# Reading an antibody interface on a YfbM family protein

A leucine at the end of a helix, touched by several antibody loops at once, marks this site on a bacterial YfbM family protein. The binder is an antibody Fv with a heavy chain (HC) and a light chain (LC). All structures and changes in binding described here come from computer prediction, with nothing measured at the bench.

Target sequence: MGMSGNYFRTSESTVEKIRRGEIALSDLIYDKAEKEHIVDIDKAWHAIQFTLTGASYGGDDDNIFSRLVLSGNTLLEEDDDEFSSMLMAVPDVKALAAALALLTQEDFRERFNVQEMLENQIYPVTEDDDEEDFFEYVWDAVEELKEFFDDAAREGQAVIFYVM

Starting binder: VH: EVQLVQSGAEVKKPGSSVKVSCKASGYTFDDYFISWVRQAPGQGLEWMGVIKPYNGYTNYAQKFQGRVTITADESTSTAYMELSSLRSEDTAVYYCARTGEPPSKDLTYWGQGTLVTVSS VL: NFMLTQPHSVSESPGKTVTISCTRSSGSIRSYSVQWYQQRPGSAPTTVIYENNKRPSGVPDRFSGSIDSSSNSASLTISGLKTEDEADYYCQSSTLDSPSMVFGGGTKLTVL

In silico complex, binder last:
């Protein structure tokens, strides 16, 4: 049992319909027709957040990777829960896709630090985790995000991050 | 064979604009970043900005923000760099360059350069 | 906002070894990959080192790159110097979060 991070790519018009209450996000993410527009990165999301930003949540506004996972840019304005749905607008999706396309495994490995993650209570890291196995697990998720964001950017789409 | 062929030398007056073209061949134009780099006479290399053609993503060096515009025309496989409000300090050779295979961060393929001279 | 500082010039005799430094003013040199370019007069630059220490196909193994966290610098080392190595050399680095680039000021290598 755990908290899975998911990304959903869709049009700006769909995002506006969700914000106006004309459709619910749940109506889309459980729709079989939308399965190919969703990537599930399982439990890797918090380690990615911390590795790329140095923070458990949010981060420096100048660092585009602070907008990749737990940005604080909630889909609905009144929602301030840290696990609320996070919106990445089209310009941010393009910038994230560009940054992800240039992120090497070596760049990520240089920042990847299980001991620091333990000290900062990064989910789901425990003292028993093998560092190299956990690195490969997280990096595989980053590679999935590279492809996902490239597709979203090519289509001029927005992206919604949510935890299930 | 990857080739980047740039437009010819230009002489401009201060306050005007210049638009340099960079025609790409030998690869899928839309798939790669193209950067613009300039070099003033006797000086070093200076990065100006970049474009990803398939989605129009651009990023500009802070020094040129507001004066530089980088565009791409997918139908002709051509990138453009326009620099406005020209001054004598803008006299330089302007290069376009493509990155290597992603996730490469080096500029692997370079155009021949375009000399832009700004004089009164 | 960072700078890369290189020596203005270096010289050495054929057959010897030269090292060109590239010091980063802020942020860790280890955190961002470093590229090295060679430029001969009248020509566009060519890559001799990418990702700190990797050589493109066709670049001789006498060209090597390294980084040193304690001095916050990268180095290009050319062993067995040849007269054709006489050129300007630039380091380049980036940020993690964008395709933006910064070049060092350049180093003129003279082979005497």
């Amino acid at each position: 049992m755990g908290m899975s991070g998911n990304y959903f790519r869709t049009s700006e018009s769909t995002v506006e319909k969700i914000r106006r209450g004309e459709i619910a996000l749940s109506d889309l993410i459980y729709d079989k027709a939308e399965k190919e527009h969703i990537v599930d990165i399982d439990k890797a999301w918090h380690a990615i957040q911390f590795t790329l930003t140095g923070a458990s949540y949010g981060g420096d506004d100048d660092n585009i990777f602070s907008r990749l996972v737990l940005s604080g840019n909630t889909l609905l304005e009144e929602d301030d829960d840290e696990f609320s749905s996070m919106l990445m607008a089209v310009p941010d999706v393009k910038a994230l896709a560009a940054a992800l396309a240039l992120l090497t495994q070596e760049d990520f490995r240089e920042r990847f630090n299980v001991q620091e993650m333990l000290e900062n209570q990064i989910y789901p890291v425990t003292e028993d985790d093998d560092e190299e196995d956990f690195f490969e697990y997280v990096w595989d998720a980053v590679e999935e995000l590279k492809e996902f964001f490239d597709d979203a950017a090519r289509e001029g789409q927005a992206v919604i991050f949510y935890v299930m | 064979e990857v080739q980047l062929v740039q437009s010819g030398a230009e002489v401009k007056k201060p306050g005007s604009s210049v638009k340099v073209s960079c025609k790409a061949s030998g690869y899928t134009f839309d798939d790669y970043f193209i950067s613009w780099v300039r070099q003033a006479p006797g000086q070093g290399l200076e990065w100006m900005g970049v474009i990803k053609p398939y989605n129009g993503y651009t990023n500009y060096a802070q020094k040129f923000q507001g004066r530089v515009t980088i565009t791409a025309d997918e139908s002709t496989s051509t990138a453009y760099m326009e620099l406005s409000s020209l001054r004598s300090e803008d006299t330089a050779v302007y290069y376009c360059a493509r990155t290597g295979e992603p996730p490469s961060k080096d500029l692997t393929y370079w155009g021949q350069g375009t000399l832009v001279t700004v004089s009164s | 906002n960072f700078m890369l500082t290189q020596p203005h010039s270096v010289s050495e005799s054929p057959g010897k070894t030269v090292t060109i430094s590239c010091t980063r003013s802020s942020g860790s040199i280890r955190s961002y990959s470093v590229q090295w370019y060679q430029q001969r007069p009248g020509s566009a630059p060519t890559t001799v080192i990418y990702e700190n220490n990797k050589r493109p196909s066709g670049v001789p193994d006498r060209f090597s790159g390294s980084i040193d966290s304690s001095s916050n610098s990268a180095s290009l080392t050319i062993s067995g110097l040849k007269t054709e190595d006489e050129a300007d050399y630039y380091c380049q680095s980036s940020t993690l979060d964008s395709p933006s680039m910064v070049f060092g000021g350049g180093t003129k290598l003279t082979v005497l």

Numbering is sequential along each chain and follows no antibody scheme. Binder residues carry HC or LC, and all others, including that leucine, Leu102, belong to the target. Each mutant is made from and compared with the incumbent, the best design so far.

## 1. What do HC Lys52 to Val and LC Leu96 to Phe do together?

They are predicted to boost binding greatly, and both carry forward in a new incumbent. In CDR-L3, LC Leu96 rests against Phe65, Leu103, Asp107 and Arg111. The phenylalanine gives up Asp107 but reaches Leu52, suggesting a better fill of this largely nonpolar pocket. In CDR-H2, HC Lys52 has no lasting contact, while the valine grazes Ala98. LC Pro99 loses its contact with Leu102. Either substitution, or both, could account for the gain.

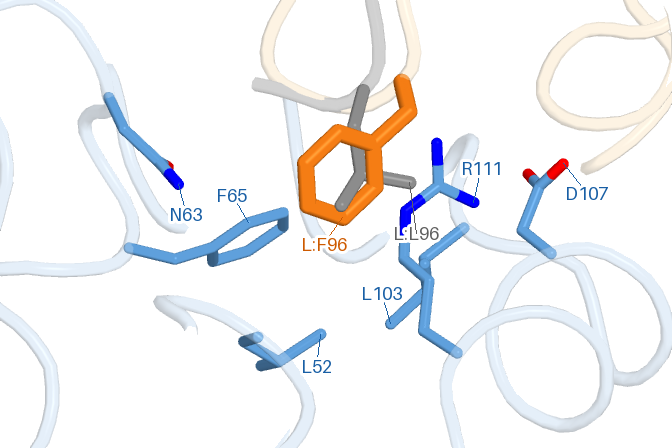
LC Leu96 (gray) to Phe (orange) is shown with target residues in blue, including Leu52, Phe65, Leu103 and Arg111. Each close-up shows one of several predicted models, with close polar atoms joined by dashes; the text follows the consensus of the predictions, so the two can differ.

## 2. How does HC Phe33 to Met fare?

Predicted binding is much weaker. The CDR-H1 phenylalanine lies against Ala98 and Leu102, whereas the methionine mutant cannot be placed reliably on the target. Methionine is also nonpolar, so the ring's flat, rigid shape probably matters.

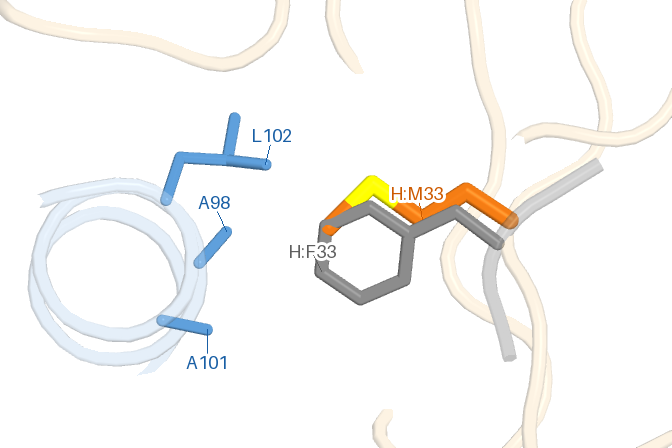
HC Phe33 to Met is shown beside target Ala98, Ala101 and Leu102.

## 3. What follows from HC Phe33 to Ser with LC Phe96 to Leu?

This mutant is expected to be a far weaker binder. It removes both the ring over Ala98 and Leu102 and the ring that reaches Leu52. Lost nonpolar packing is a likely cause, but no dependable bound structure emerges, and the two effects cannot be separated.

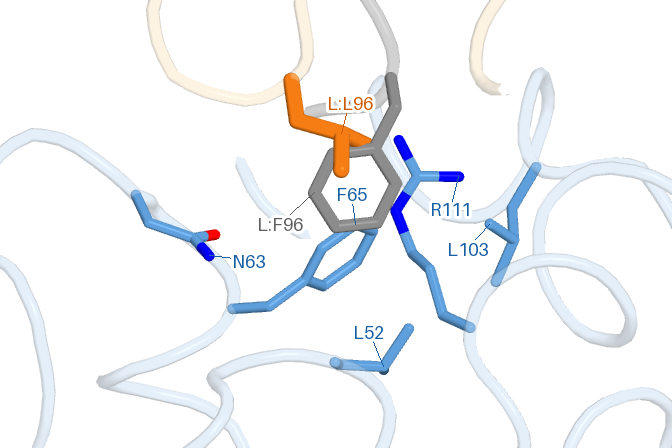
LC Phe96 to Leu is overlaid on the incumbent's pose near target Leu52, Phe65 and Leu103.

## 4. What about HC Phe33 to Glu with LC Tyr32 to Phe?

The pair is predicted to weaken binding sharply, leaving the binder's placement uncertain. Glutamate would bring a charge to Ala98 and Leu102, which offer nothing to balance it. LC Tyr32 in CDR-L1 only brushes Arg111, so losing its hydroxyl seems the milder change, though it is not tested alone.

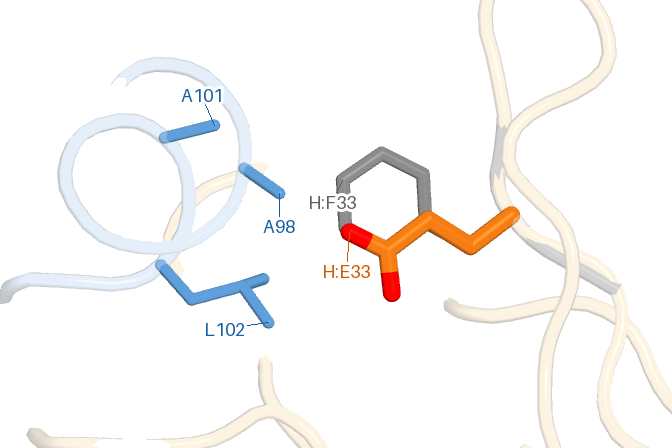
HC Phe33 to Glu is overlaid on the incumbent's pose by target Ala98, Ala101 and Leu102.

## 5. What does HC Phe33 to Ala do?

It is predicted to diminish binding severely, again without a trustworthy complex. A methyl group presumably cannot cover Ala98 and Leu102 as the ring does. The incumbent keeps its phenylalanine.

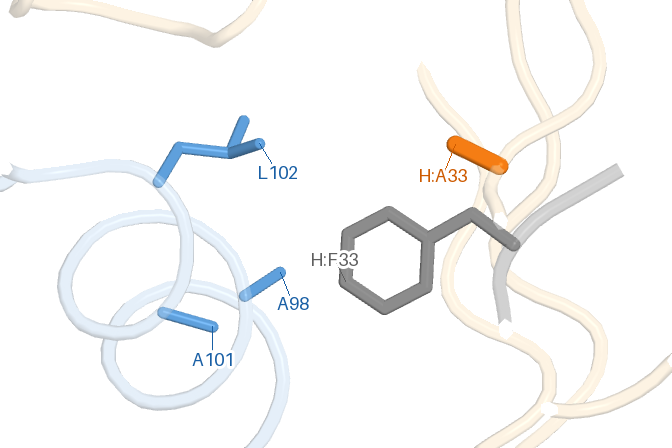
HC Phe33 to Ala appears with target Ala98, Ala101 and Leu102.

## 6. How does HC Asn55 to Glu compare?

The mutant is expected to be a weaker binder. Both versions of this CDR-H2 residue touch Lys94 and form a backbone hydrogen bond with it. Glutamate also reaches Ala153, but its negative charge sits close to Asp150, and repulsion plausibly outweighs the extra contact.

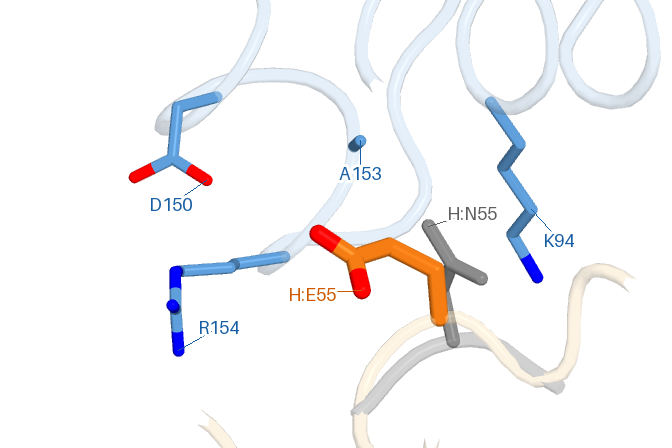
HC Asn55 to Glu is shown among target Lys94, Asp150, Ala153 and Arg154.

## 7. What is the effect of HC Thr99 to Tyr?

This substitution is predicted to strengthen binding, and the mutant becomes the incumbent. The CDR-H3 threonine makes no persistent contact with the target, whereas the longer tyrosine just reaches Leu102. LC Pro99 also settles against Ala98. The ring may fill space or steady neighboring loops, although such light contact explains the gain only in part.

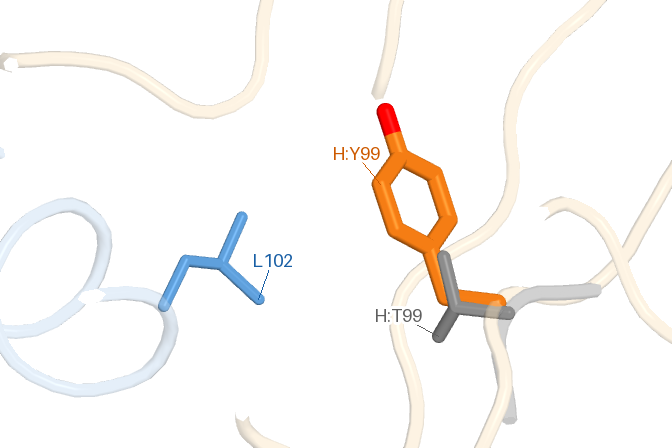
HC Thr99 to Tyr is drawn next to target Leu102.

## 8. What happens with LC Phe96 to Arg?

Predicted binding is far weaker. The ring's contacts with Leu52, Phe65, Leu103 and Arg111 give way to contact with Asn63 and a positive charge near Arg111. Lost nonpolar packing and repulsion probably both contribute. LC Asp97 also stops resting on Asn63 and Phe65, and new packing of LC Arg30 on Glu110 and LC Ser98 on Leu102 does not compensate.

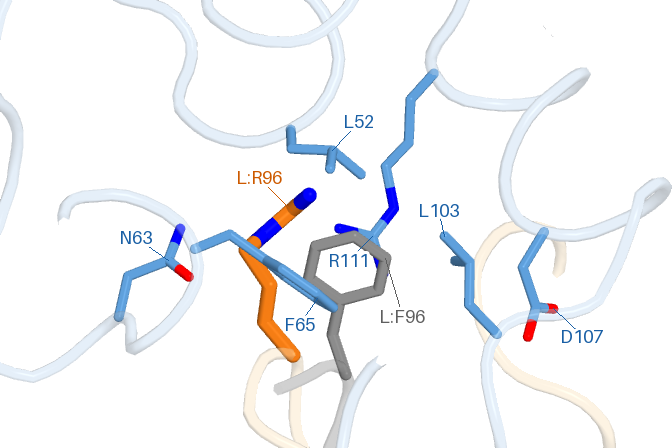
LC Phe96 to Arg is shown with target residues including Asn63, Phe65 and Arg111.

## 9. How does HC Tyr57 to Gln turn out?

It is predicted to diminish binding. The CDR-H2 tyrosine lies along a helix, across Lys94, Ala95 and Ala98, while glutamine retains only Lys94. The small alanines likely leave a flat surface that suits a broad ring. The hydrogen bond from HC Tyr54 to Asp150 also disappears.

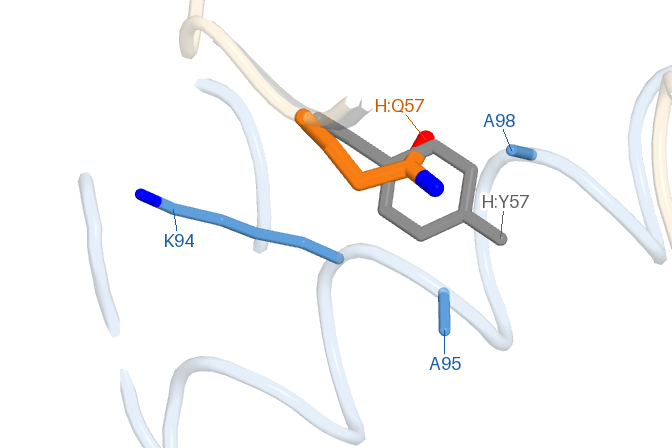
HC Tyr57 to Gln appears alongside target Lys94, Ala95 and Ala98.

## 10. What comes of LC Phe96 to Tyr?

Predicted binding is about the same, so the incumbent stays. Tyrosine keeps the ring's contacts, adds Asp107, and hydrogen bonds to Asn63 and the backbone of Leu52. Those bonds may merely repay the cost of taking a hydroxyl out of water.

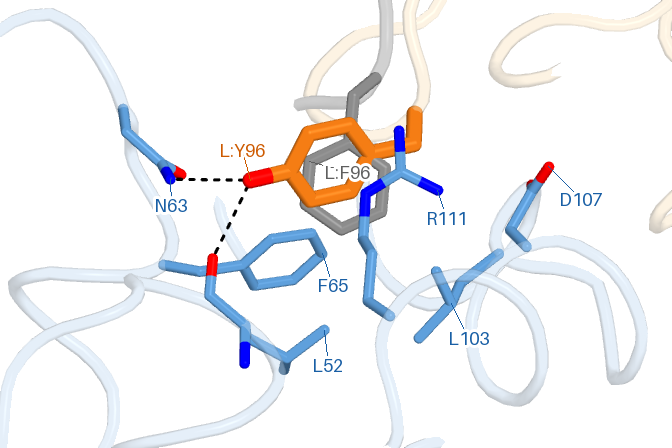
LC Phe96 to Tyr is shown with target residues including Leu52, Asn63 and Asp107.

## 11. What do HC Pro103 to Val and LC Arg30 to Phe do?

Together they are predicted to weaken binding greatly. In CDR-H3, the proline touches Leu102 and Thr104, but valine keeps only Leu102 and may loosen the loop. In CDR-L1, phenylalanine lies against Glu110 but cannot replace arginine's salt bridge to it. Contacts also vanish between HC Lys105 and Leu102, LC Phe96 and Leu103, and LC Pro99 and Ala98. This suggests a wider disturbance that cannot be assigned to either substitution.

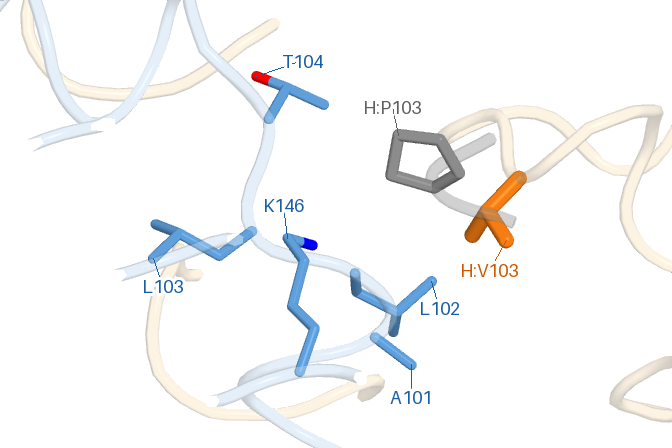
HC Pro103 to Val is drawn near target residues including Leu102 and Thr104.

## 12. How does LC Arg30 to Lys fare?

It is expected to be a comparable binder, and the incumbent keeps arginine. Lysine preserves the salt bridge to Glu110 and also rests against that residue. Either positive side chain appears to serve here.

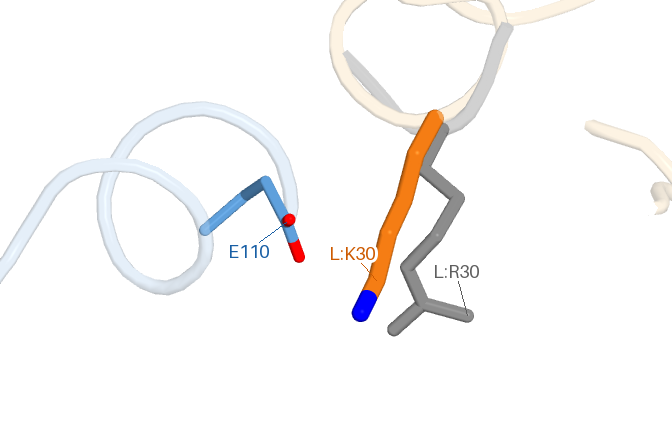
LC Arg30 to Lys is shown with target Glu110.

## 13. What follows from HC Asp31 to Leu with LC Asp97 to Ala?

Predicted binding is weaker. In CDR-H1, a salt bridge with Arg154 becomes a glancing contact. In CDR-L3, alanine still touches Asn63 but loses Phe65 and the hydrogen bond to the Ile64 backbone. Either polar loss could be responsible. Meanwhile, Ala153 trades contact with HC Tyr54 for HC Asn55, and HC Lys105 gains a hydrogen bond to the Leu102 backbone.

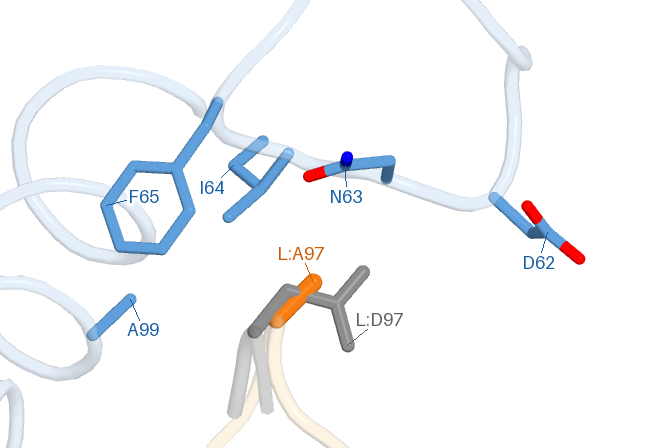
LC Asp97 to Ala appears with target residues including Asn63, Ile64 and Phe65.

## 14. What about HC Asp31 to Glu with LC Glu51 to Ile?

This mutant is expected to be a much weaker binder. HC Glu31 keeps the negative charge yet only skims Arg154, so the salt bridge may depend on side-chain length. In CDR-L2, isoleucine removes a like charge near Glu106 and makes no stable contact. That might seem helpful, and the contacts do not fully explain so large a loss.

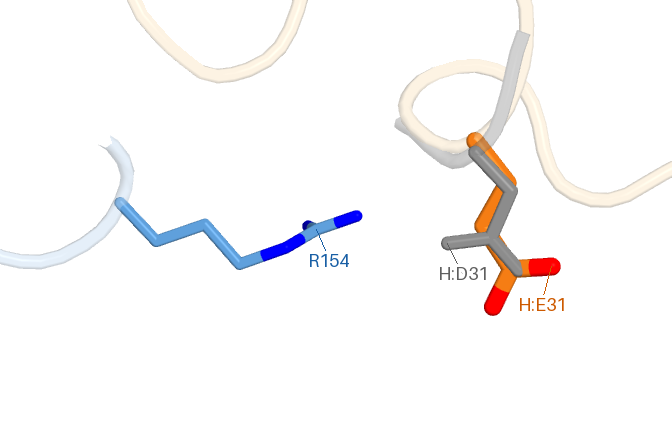
HC Asp31 to Glu is drawn beside target Arg154.

## 15. What happens with HC Tyr54 to Asp and HC Asn55 to Asp?

The pair is predicted to diminish binding steeply, and no reliable bound arrangement is found. In the incumbent, HC Tyr54 hydrogen bonds to Asp150 and leans on Ala153 and Arg154, while HC Asn55 engages Lys94. Removing the ring and placing acids near Asp150 could both hurt, the latter echoing HC Asn55 to Glu.

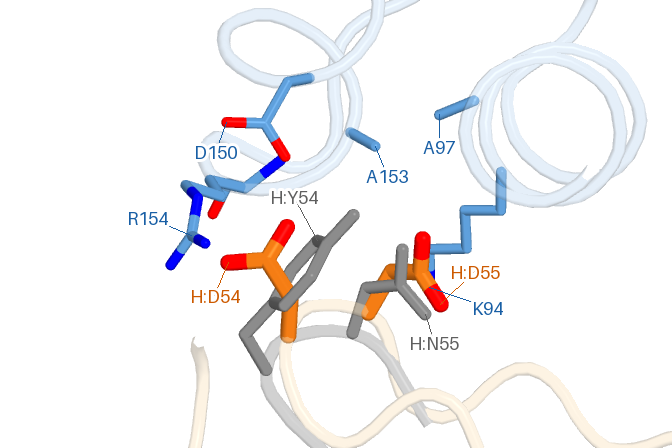
HC Tyr54 to Asp and HC Asn55 to Asp are overlaid on the incumbent's pose near target Lys94, Asp150 and Arg154.

## 16. What does HC Asn55 to Phe do?

Predicted binding is essentially unchanged, and the incumbent stands. Phenylalanine keeps the packing and backbone hydrogen bond with Lys94 and adds Ala153 and Arg154. However, HC Tyr54 loses its bond to Asp150 and its contact with Ala153, so gains and losses may cancel.

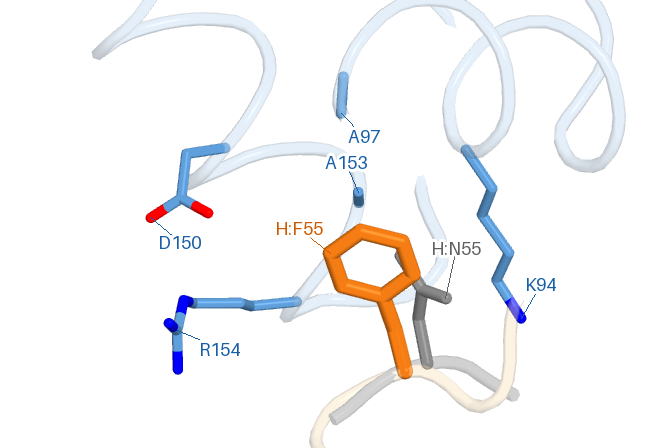
HC Asn55 to Phe is shown near target Lys94, Asp150, Ala153 and Arg154.

## What the target wants from a binder

The best design overall is mutant 7, carrying HC Lys52 to Val, HC Thr99 to Tyr and LC Leu96 to Phe. Its interface is modelled with confidence, and it is expected to be a far stronger binder than the start.

Final binder: VH: EVQLVQSGAEVKKPGSSVKVSCKASGYTFDDYFISWVRQAPGQGLEWMGVIVPYNGYTNYAQKFQGRVTITADESTSTAYMELSSLRSEDTAVYYCARYGEPPSKDLTYWGQGTLVTVSS VL: NFMLTQPHSVSESPGKTVTISCTRSSGSIRSYSVQWYQQRPGSAPTTVIYENNKRPSGVPDRFSGSIDSSSNSASLTISGLKTEDEADYYCQSSTFDSPSMVFGGGTKLTVL

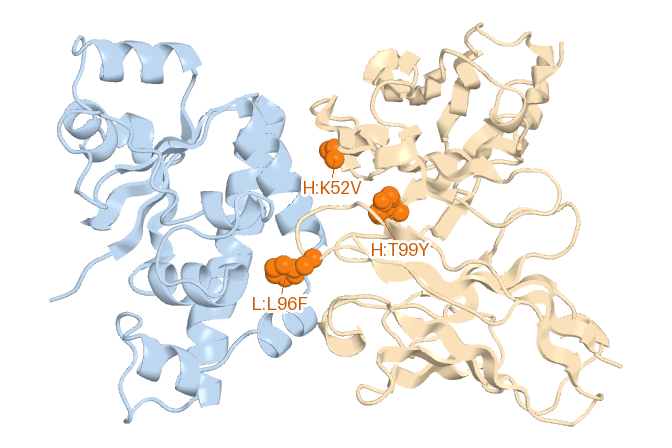
The final complex shows the target in pale blue, the binder in pale orange and side chains that differ from the start as orange spheres.

The predictions favor aromatic rings over the target's nonpolar surfaces: HC Phe33 on Ala98 and Leu102, HC Tyr57 along Lys94, Ala95 and Ala98, and phenylalanine or tyrosine at LC position 96 among Leu52, Phe65 and Leu103. They also favor HC Tyr99 near Leu102, while HC Val52 is never assessed alone.

Around this core, they favor matched polar partners: arginine or lysine at LC position 30 for Glu110, HC Asp31 for Arg154, HC Tyr54 for Asp150 and LC Asp97 for the Ile64 backbone. The case for keeping these, and HC Pro103, rests mainly on paired substitutions and is less certain.

The predictions disfavor removing the rings of HC Phe33 or HC Tyr57, putting a positive charge at LC position 96 beside Arg111, and putting an acid at HC position 55 beside Asp150.